# Substitutions in a minibinder against a fimbrial protein

The site on this fimbrial protein posed a problem of mixed chemistry. Its strands displayed isoleucines among small hydroxyl-bearing side chains, with arginines, a glutamate and polar loops close by. A partner for such a surface has to cover exposed hydrocarbon while compensating the polar groups that it takes away from water.

Target sequence: MPRKFSMNLSIATFLGLLWVTSAAHAVDECKWESTPGPMLFNHNLPAAAWVARDAPVGSKIASWGTQIMTGTDGARLICDSDGIRTLTANVTTPLPLAPGTFPPVDGHNVDGKVLQTSIPGVGLYVKFGSFLNGTANNHFKAVDGIGALPFLAEQNERMTPNNLTTNIQRLQYIALIKTGTIPPGPQSFSQEVARATMSDVGDALRLAINGQVMQAQCTLKADAVSANPVQLGRHDIAAFTGEHTTTNPVDFFITLSDCEDDPAGSVARAFMRLDGVDGSVPIDRDLGLFSLTTDSSASGIGIQVLRSDNTPLKLEQFLDMAAVTPGTMRFDLRARYYQTAPVVTAGEAKGALNFTIEYR

Starting minibinder, 75 residues: DKPPDPNDDDPDAMYVAYDEDGDRFVAFKDDDGRWVFVDDKGNQYRGVDKNPIYYDEDSDKYRIRKRKPLVRIDD

Folding the sequences together gives this model.
Amino acid sequence: MPRKFSMNLSIATFLGLLWVTSAAHAVDECKWESTPGPMLFNHNLPAAAWVARDAPVGSKIASWGTQIMTGTDGARLICDSDGIRTLTANVTTPLPLAPGTFPPVDGHNVDGKVLQTSIPGVGLYVKFGSFLNGTANNHFKAVDGIGALPFLAEQNERMTPNNLTTNIQRLQYIALIKTGTIPPGPQSFSQEVARATMSDVGDALRLAINGQVMQAQCTLKADAVSANPVQLGRHDIAAFTGEHTTTNPVDFFITLSDCEDDPAGSVARAFMRLDGVDGSVPIDRDLGLFSLTTDSSASGIGIQVLRSDNTPLKLEQFLDMAAVTPGTMRFDLRARYYQTAPVVTAGEAKGALNFTIEYR
Amino acid sequence: DKPPDPNDDDPDAMYVAYDEDGDRFVAFKDDDGRWVFVDDKGNQYRGVDKNPIYYDEDSDKYRIRKRKPLVRIDD
């Protein structure tokens, strides 16, 4: 069976119907000016960020407004548009989302956008500005109207008077956020946090951020309490003339050592909680009044702990004691016997408390 | 269709602007509202007054007023 050719070739006049159609609006494109990308940005956060050791999850550690990154490697991006083709940028991150939900930080809704850094307990929120999330008609705009990493951006407008020609990227807002327990000692991260994949050029930029986090706290040494035991003195039963009678208070102190906080201004306060041990239990939490130990033989009295101004140290709750100041701190305290019953019986009268310090 | 006014725009905005010699800069405001200009090599400059950029309809470009020279700045 012969295969028949329709000789449309003679009709086809392929003289090249050389429609040199002008290049179909190659105007709507991104390209490298000469040196190919990606643009490489490496941004150092300005100073170590200080956070109170026991700050709650969701607390701001530090934040920065506008940060400007400039390329020095010769790569320059050119994007042009007459509004016919939508150009795209997909701004991605290798960082995982931090688990949990987060309240607003500095008025930013950060929830769902806090990225876990390599520092356990430290998250990162990054909001982009120009050029990937700008307002000029030659910028890209975040599709979600926010531009918090990660996000999609588009350019679908006629650019005027200039195309986008840039070796700069702005970050509008950066925050470090507490996401959990942070390891002791100085902590640092150095991570690539963003990549942008853009129309026609593919891999367009990469951003690394470097930061440091310090915890504001003190050290408790074994000899932190000025005396152990605190001697309340010997007293005759006759000194106790009825309920609510007290002996003269005895001074003592607790030393916090090697305190550290932001030298530009403290970010932490020291809180103290007192709990009874060895059979000492609260008689009245609000009065700082607790019972004697189980191996005590006296009855009808307790022990009251006070601040140096004679105000009670409430039991079983964290009390705000002072701002953390660098170096050595002291809590100046007092203790006294307190008559709790109409009749007091002689004997050994001992009390025992445990104290816990938090930095908030 | 009207080009934005750099002096009445989003503080996050960036512009491409040309000096009288035709040298090209990326221009933006810092946190103090002062204009910073970045050349092709990444060098940063400052030094013009508060409104250094204007739109030139004849060239269809933003231009830099040449009343005072730009002053190079470090990081």

All structures and binding effects described here came from calculation, with no experimental measurement behind them.

In the starting model, the binder's M14, V26, F28 and V38 gathered around target I168. Binder D12, R24 and D40 formed salt bridges with target R170, E33 and R76, respectively.

## Round 1: K29D

K29D, in the binder's second strand, was predicted to be harmful. K29 had made a backbone hydrogen bond to target R170, whereas the aspartate variant could not be placed reliably on the target. A backbone bond does not itself require lysine, so this contact left the result unexplained. Lysine stayed.

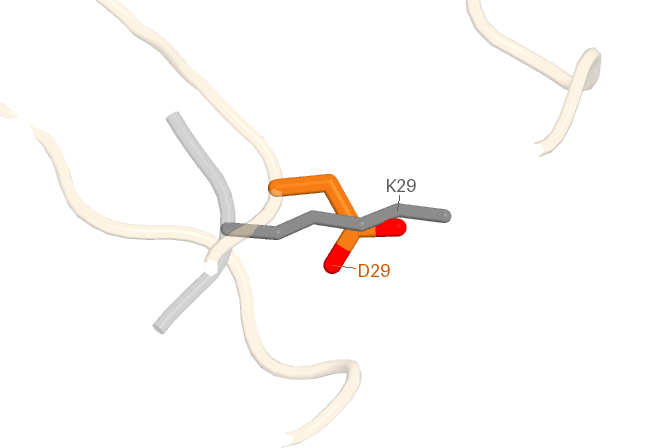
Binder K29D, with the old side chain in gray and the new in orange; target residues, blue in other close-ups, are too distant to appear. Only one of the repeated predictions is pictured each time, with dashes for its possible hydrogen bonds; the text counts only contacts that most of the models share.

## Round 2: M14V

The loop substitution M14V was also predicted to be harmful and was dropped. Methionine had rested against target S130, I168 and R170, and with valine no dependable binding arrangement emerged. The short, branched side chain probably lacked the reach to cover that patch.

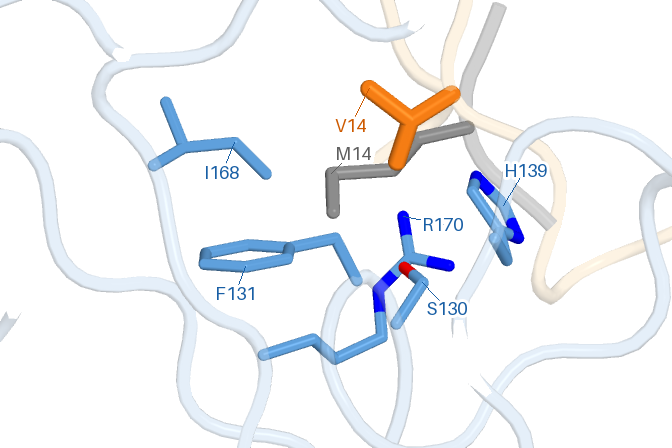
Binder M14V beside target S130, I168 and R170.

## Round 3: D40I

In another binder loop, D40I was predicted to be helpful. The salt bridge to target R76 gave way to packing against G74 and R76, and binder R24 gained a backbone hydrogen bond to that same arginine. Arginine has a hydrocarbon stem as well as a charged tip, and covering it may have been worth more than an exposed ion pair. This variant became the working design.

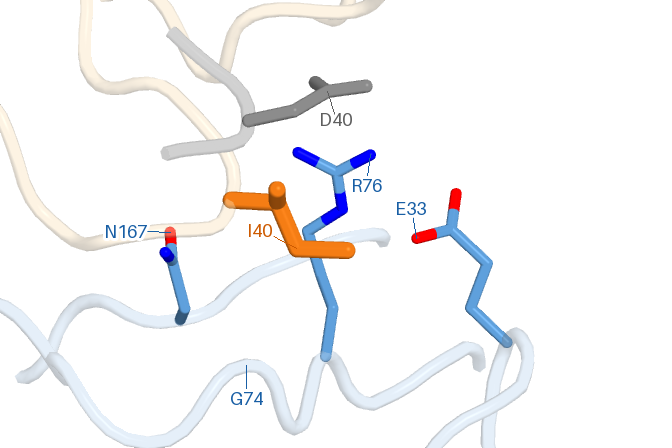
Binder D40I with target E33, G74, R76 and N167.

## Round 4: V16I

V16I, in the first strand, was predicted to be harmless, leaving matters about level. Both side chains lay against target T165, so the extra carbon apparently fitted without finding a new partner. The working design kept valine.

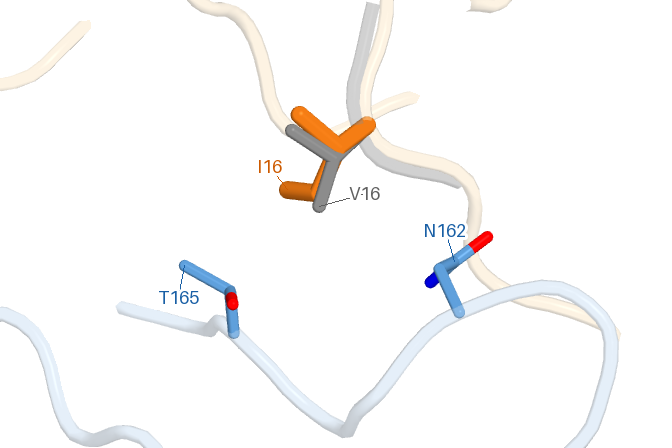
Binder V16I near target N162 and T165.

## Round 5: P11E

The prediction for P11E was harmful. The loop proline had only grazed target R170, while glutamate made a backbone hydrogen bond to it. Binder D12 and I40 gained backbone bonds to target S130 and N167, respectively, and binder M14 reached target F131.

Against that, binder P4 left target P161, and binder G42 lost its backbone bond to target T70. Removing proline may have loosened the loop at a cost the new contacts could not repay, and P11 was retained.

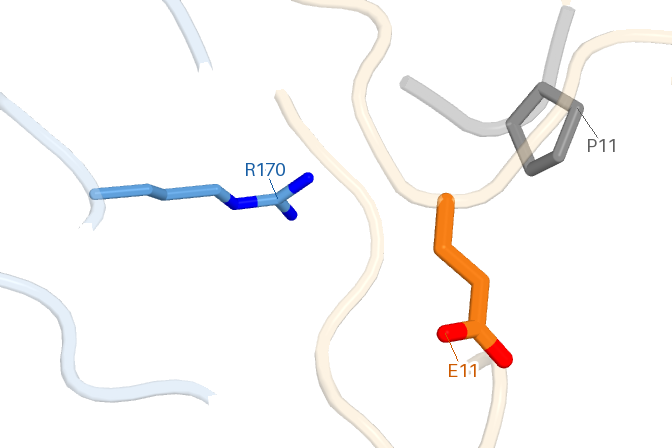
Binder P11E next to target R170.

## Round 6: D12N/D31N

Together, D12N/D31N were predicted to be very harmful and were not kept. Binder D12 had hydrogen-bonded to target S130 and T135 and paired with R170, while binder D31 by then only brushed target T66. With both acids turned into amides, the model found no convincing placement. The richer contacts of D12 made its charge the likelier loss, although neither substitution was tested alone.

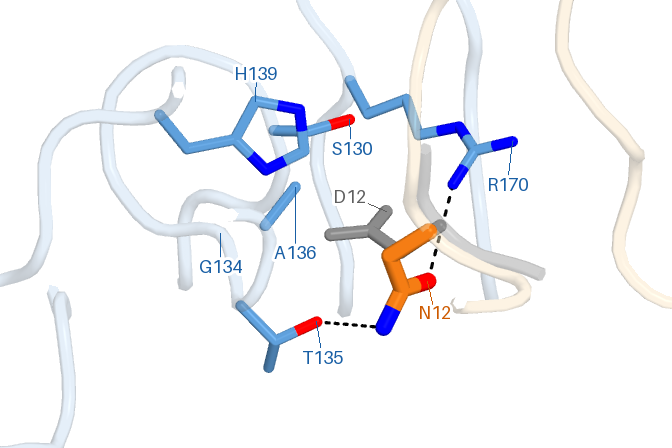
Binder D12N among target S130, T135, H139 and R170.

## Round 7: V16E

V16E was predicted to be strongly harmful. Where valine had packed against target T165, glutamate hardly met T165 or N162, and the binder shifted. Binder Y55 replaced P4 against target P161, binder D12 exchanged its bond to the target T135 backbone for a backbone bond to S130, and binder R24 lost its backbone bond to target R76. Since isoleucine had been tolerated, a charge at this packing position was the probable trouble. Valine remained.

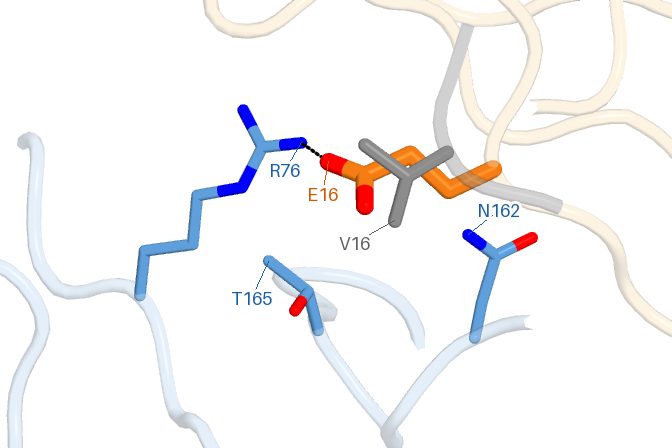
Binder V16E with target R76, N162 and T165.

## Round 8: D10E/D39Q

The pair D10E/D39Q was predicted to be severely harmful and was discarded. Binder D10 had hydrogen-bonded to target T135, and binder D39, in the third strand, had made a backbone bond to target N167. The variant had no trustworthy bound structure. Lengthening one acid or neutralizing the other could have been responsible.

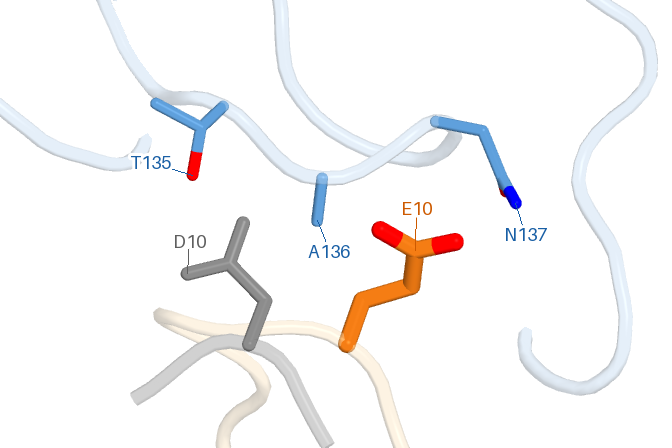
Binder D10E beside target T135, A136 and N137.

## Round 9: D12Q/F28V

D12Q/F28V came out as harmful in the prediction. Glutamine made only a backbone bond to target S130, giving up the aspartate's bonds to T135 and its salt bridge with R170. Valine still touched target I68 and I168 but, unlike phenylalanine, fell short of R170. Binder M14 picked up target F131. Both substitutions withdrew contact from the same arginine, so either might have borne the cost, and neither was carried forward.

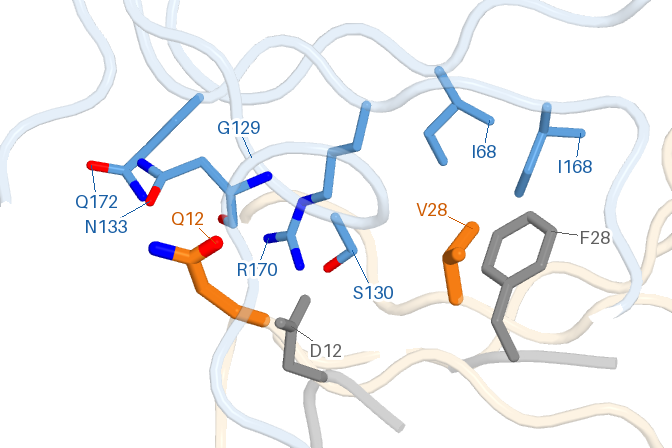
Binder D12Q/F28V with target I68, S130, I168 and R170.

## Round 10: R24K

R24K, in the second strand, was predicted to be helpful. Lysine preserved the salt bridge to target E33 and the backbone bond to target R76. The binder's arginine had held its positive charge close to that of R76, whereas lysine packed against the residue without that close approach. Reduced repulsion was a plausible reason for the gain, and K24 joined I40 in the working design.

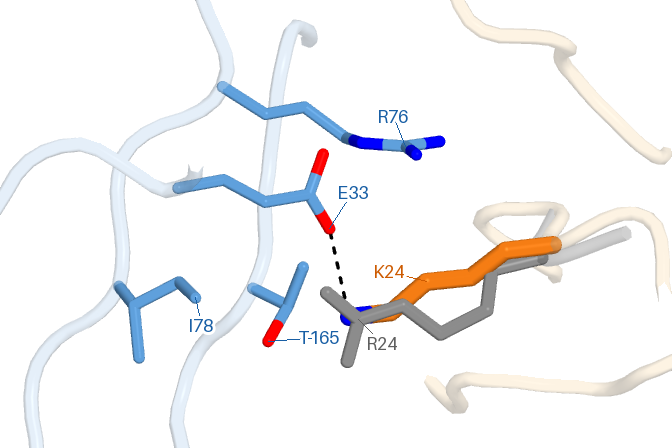
Binder R24K near target E33 and R76.

## Round 11: V16Y/V26M

Combining V16Y/V26M was predicted to be very harmful. Tyrosine added target N162 to the existing T165 contact, and methionine spread from target I168 onto T165 and T166. Binder M14 gained target F131 but lost a backbone bond to N138, and binder Y15 came away from target P161. The added bulk may have disturbed how the sheet sat, though the blame could not be divided. Both valines stayed.

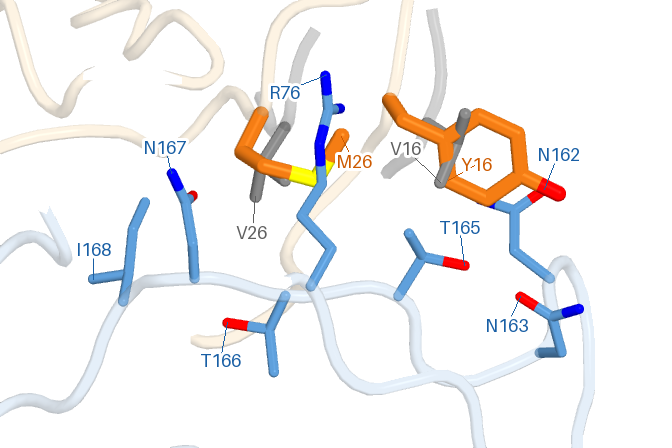
Binder V16Y/V26M against target N162, T165, T166 and I168.

## Round 12: M14Y/D60G

M14Y/D60G was predicted to be helpful, and both entered the working design. Tyrosine kept methionine's packing against target S130 and I168, extended it to T166, and hydrogen-bonded to the side chain and backbone of S130. The backbone bond to target N138 disappeared, while binder D10 gained a bond to the backbone of target A136.

Binder position 60, in the sixth strand, had no persistent target contact before or after. A long side chain with a polar tip seemed well suited to the patch facing position 14, but a contribution from glycine could not be excluded.

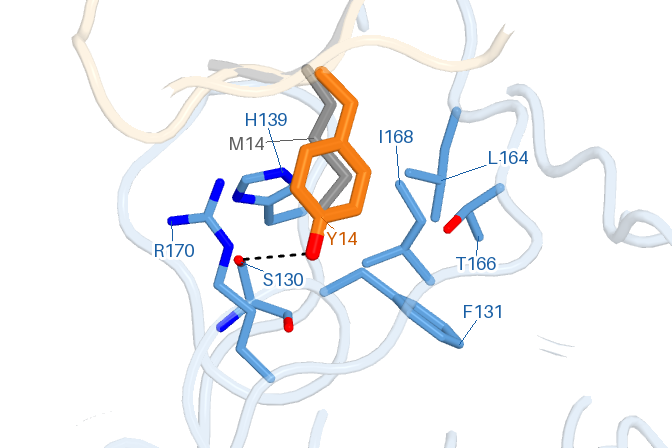
Binder M14Y among target S130, T166, I168 and R170.

## Round 13: K41D

Reversing a loop charge with K41D was predicted to be harmless, with no real gain. Either residue merely skimmed target G71 and T72, which offered no charged partner. The working design kept lysine.

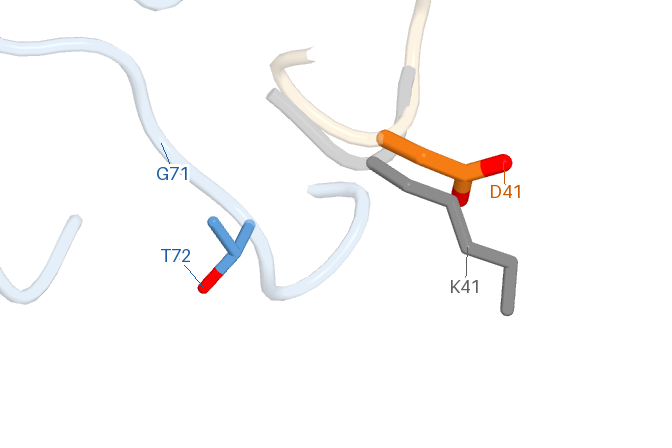
Binder K41D beside target G71 and T72.

## Round 14: D1G

At the binder's amino terminus, D1G was predicted to be harmless and essentially neutral. Neither residue stayed in touch with the target, which fitted the lack of effect. It was not adopted.

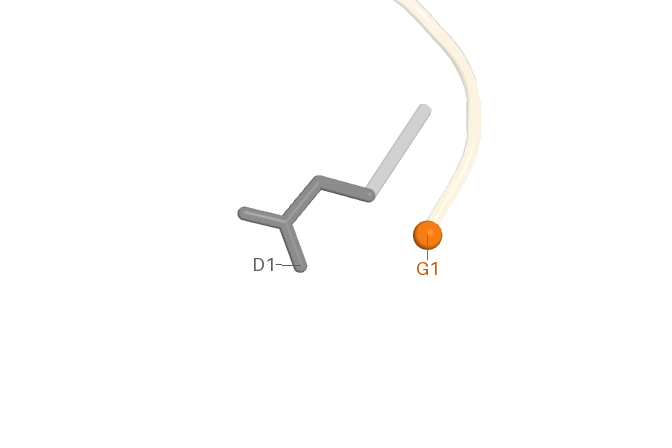
Binder D1G, with no target residue near enough to be shown.

## Round 15: D39R

D39R was predicted to be strongly harmful and was rejected. The backbone bond to target N167 survived, but binder K24 lost its backbone bond to target R76. A new positive charge may have unsettled that already basic neighbourhood, although the contacts explained the size of the penalty poorly. Round 8 had also removed this aspartate, so the acid itself may have mattered.

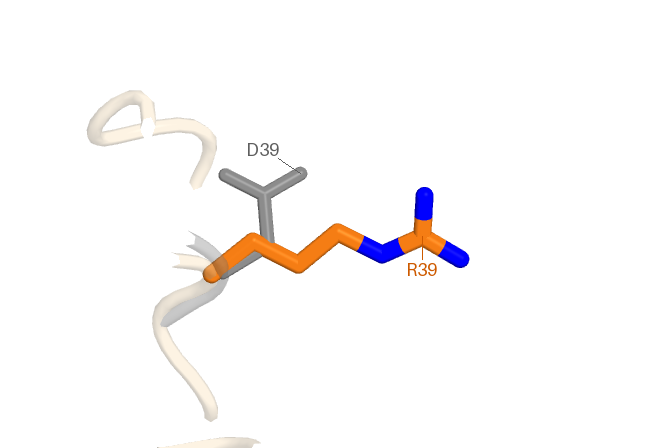
Binder D39R, with no target residue within drawing distance.

## The final design: M14Y/R24K/D40I/D60G

The best design was the working design from round 12. It was predicted to be far better than the start, and its interface was modelled with confidence.

Final sequence: DKPPDPNDDDPDAYYVAYDEDGDKFVAFKDDDGRWVFVDIKGNQYRGVDKNPIYYDEDSGKYRIRKRKPLVRIDD

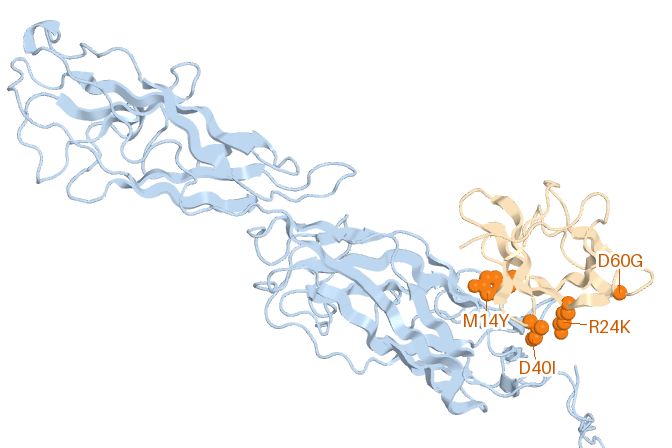
The whole final complex, with the target in pale blue, the binder in pale orange and the side chains changed by M14Y/R24K/D40I/D60G as orange spheres.

## What this target wants from a binder

The predictions favored a nonpolar centre, with binder Y14, V26, F28 and V38 around target I168. Position 14 appeared to need reach, and did best with tyrosine bonding to target S130, in the company of D60G. Binder position 16 suited valine or isoleucine against target T165.

Around that centre, they favored short acids at binder D10 and D12, facing the target's T135 loop and, for D12, R170. Near target R76 they preferred isoleucine at binder position 40 and lysine at 24, the latter paired with target E33. Binder K29, D39 and G42 supplied backbone bonds to target R170, N167 and T70, respectively, while binder positions 1 and 41 tolerated the changes tried.

On the binder, the predictions argued against shortening M14, putting glutamate at 11 or 16, and reversing the charge at 29 or 39. They also disfavored enlarging 16 and 26 together, and every paired substitution that replaced D10 or D12.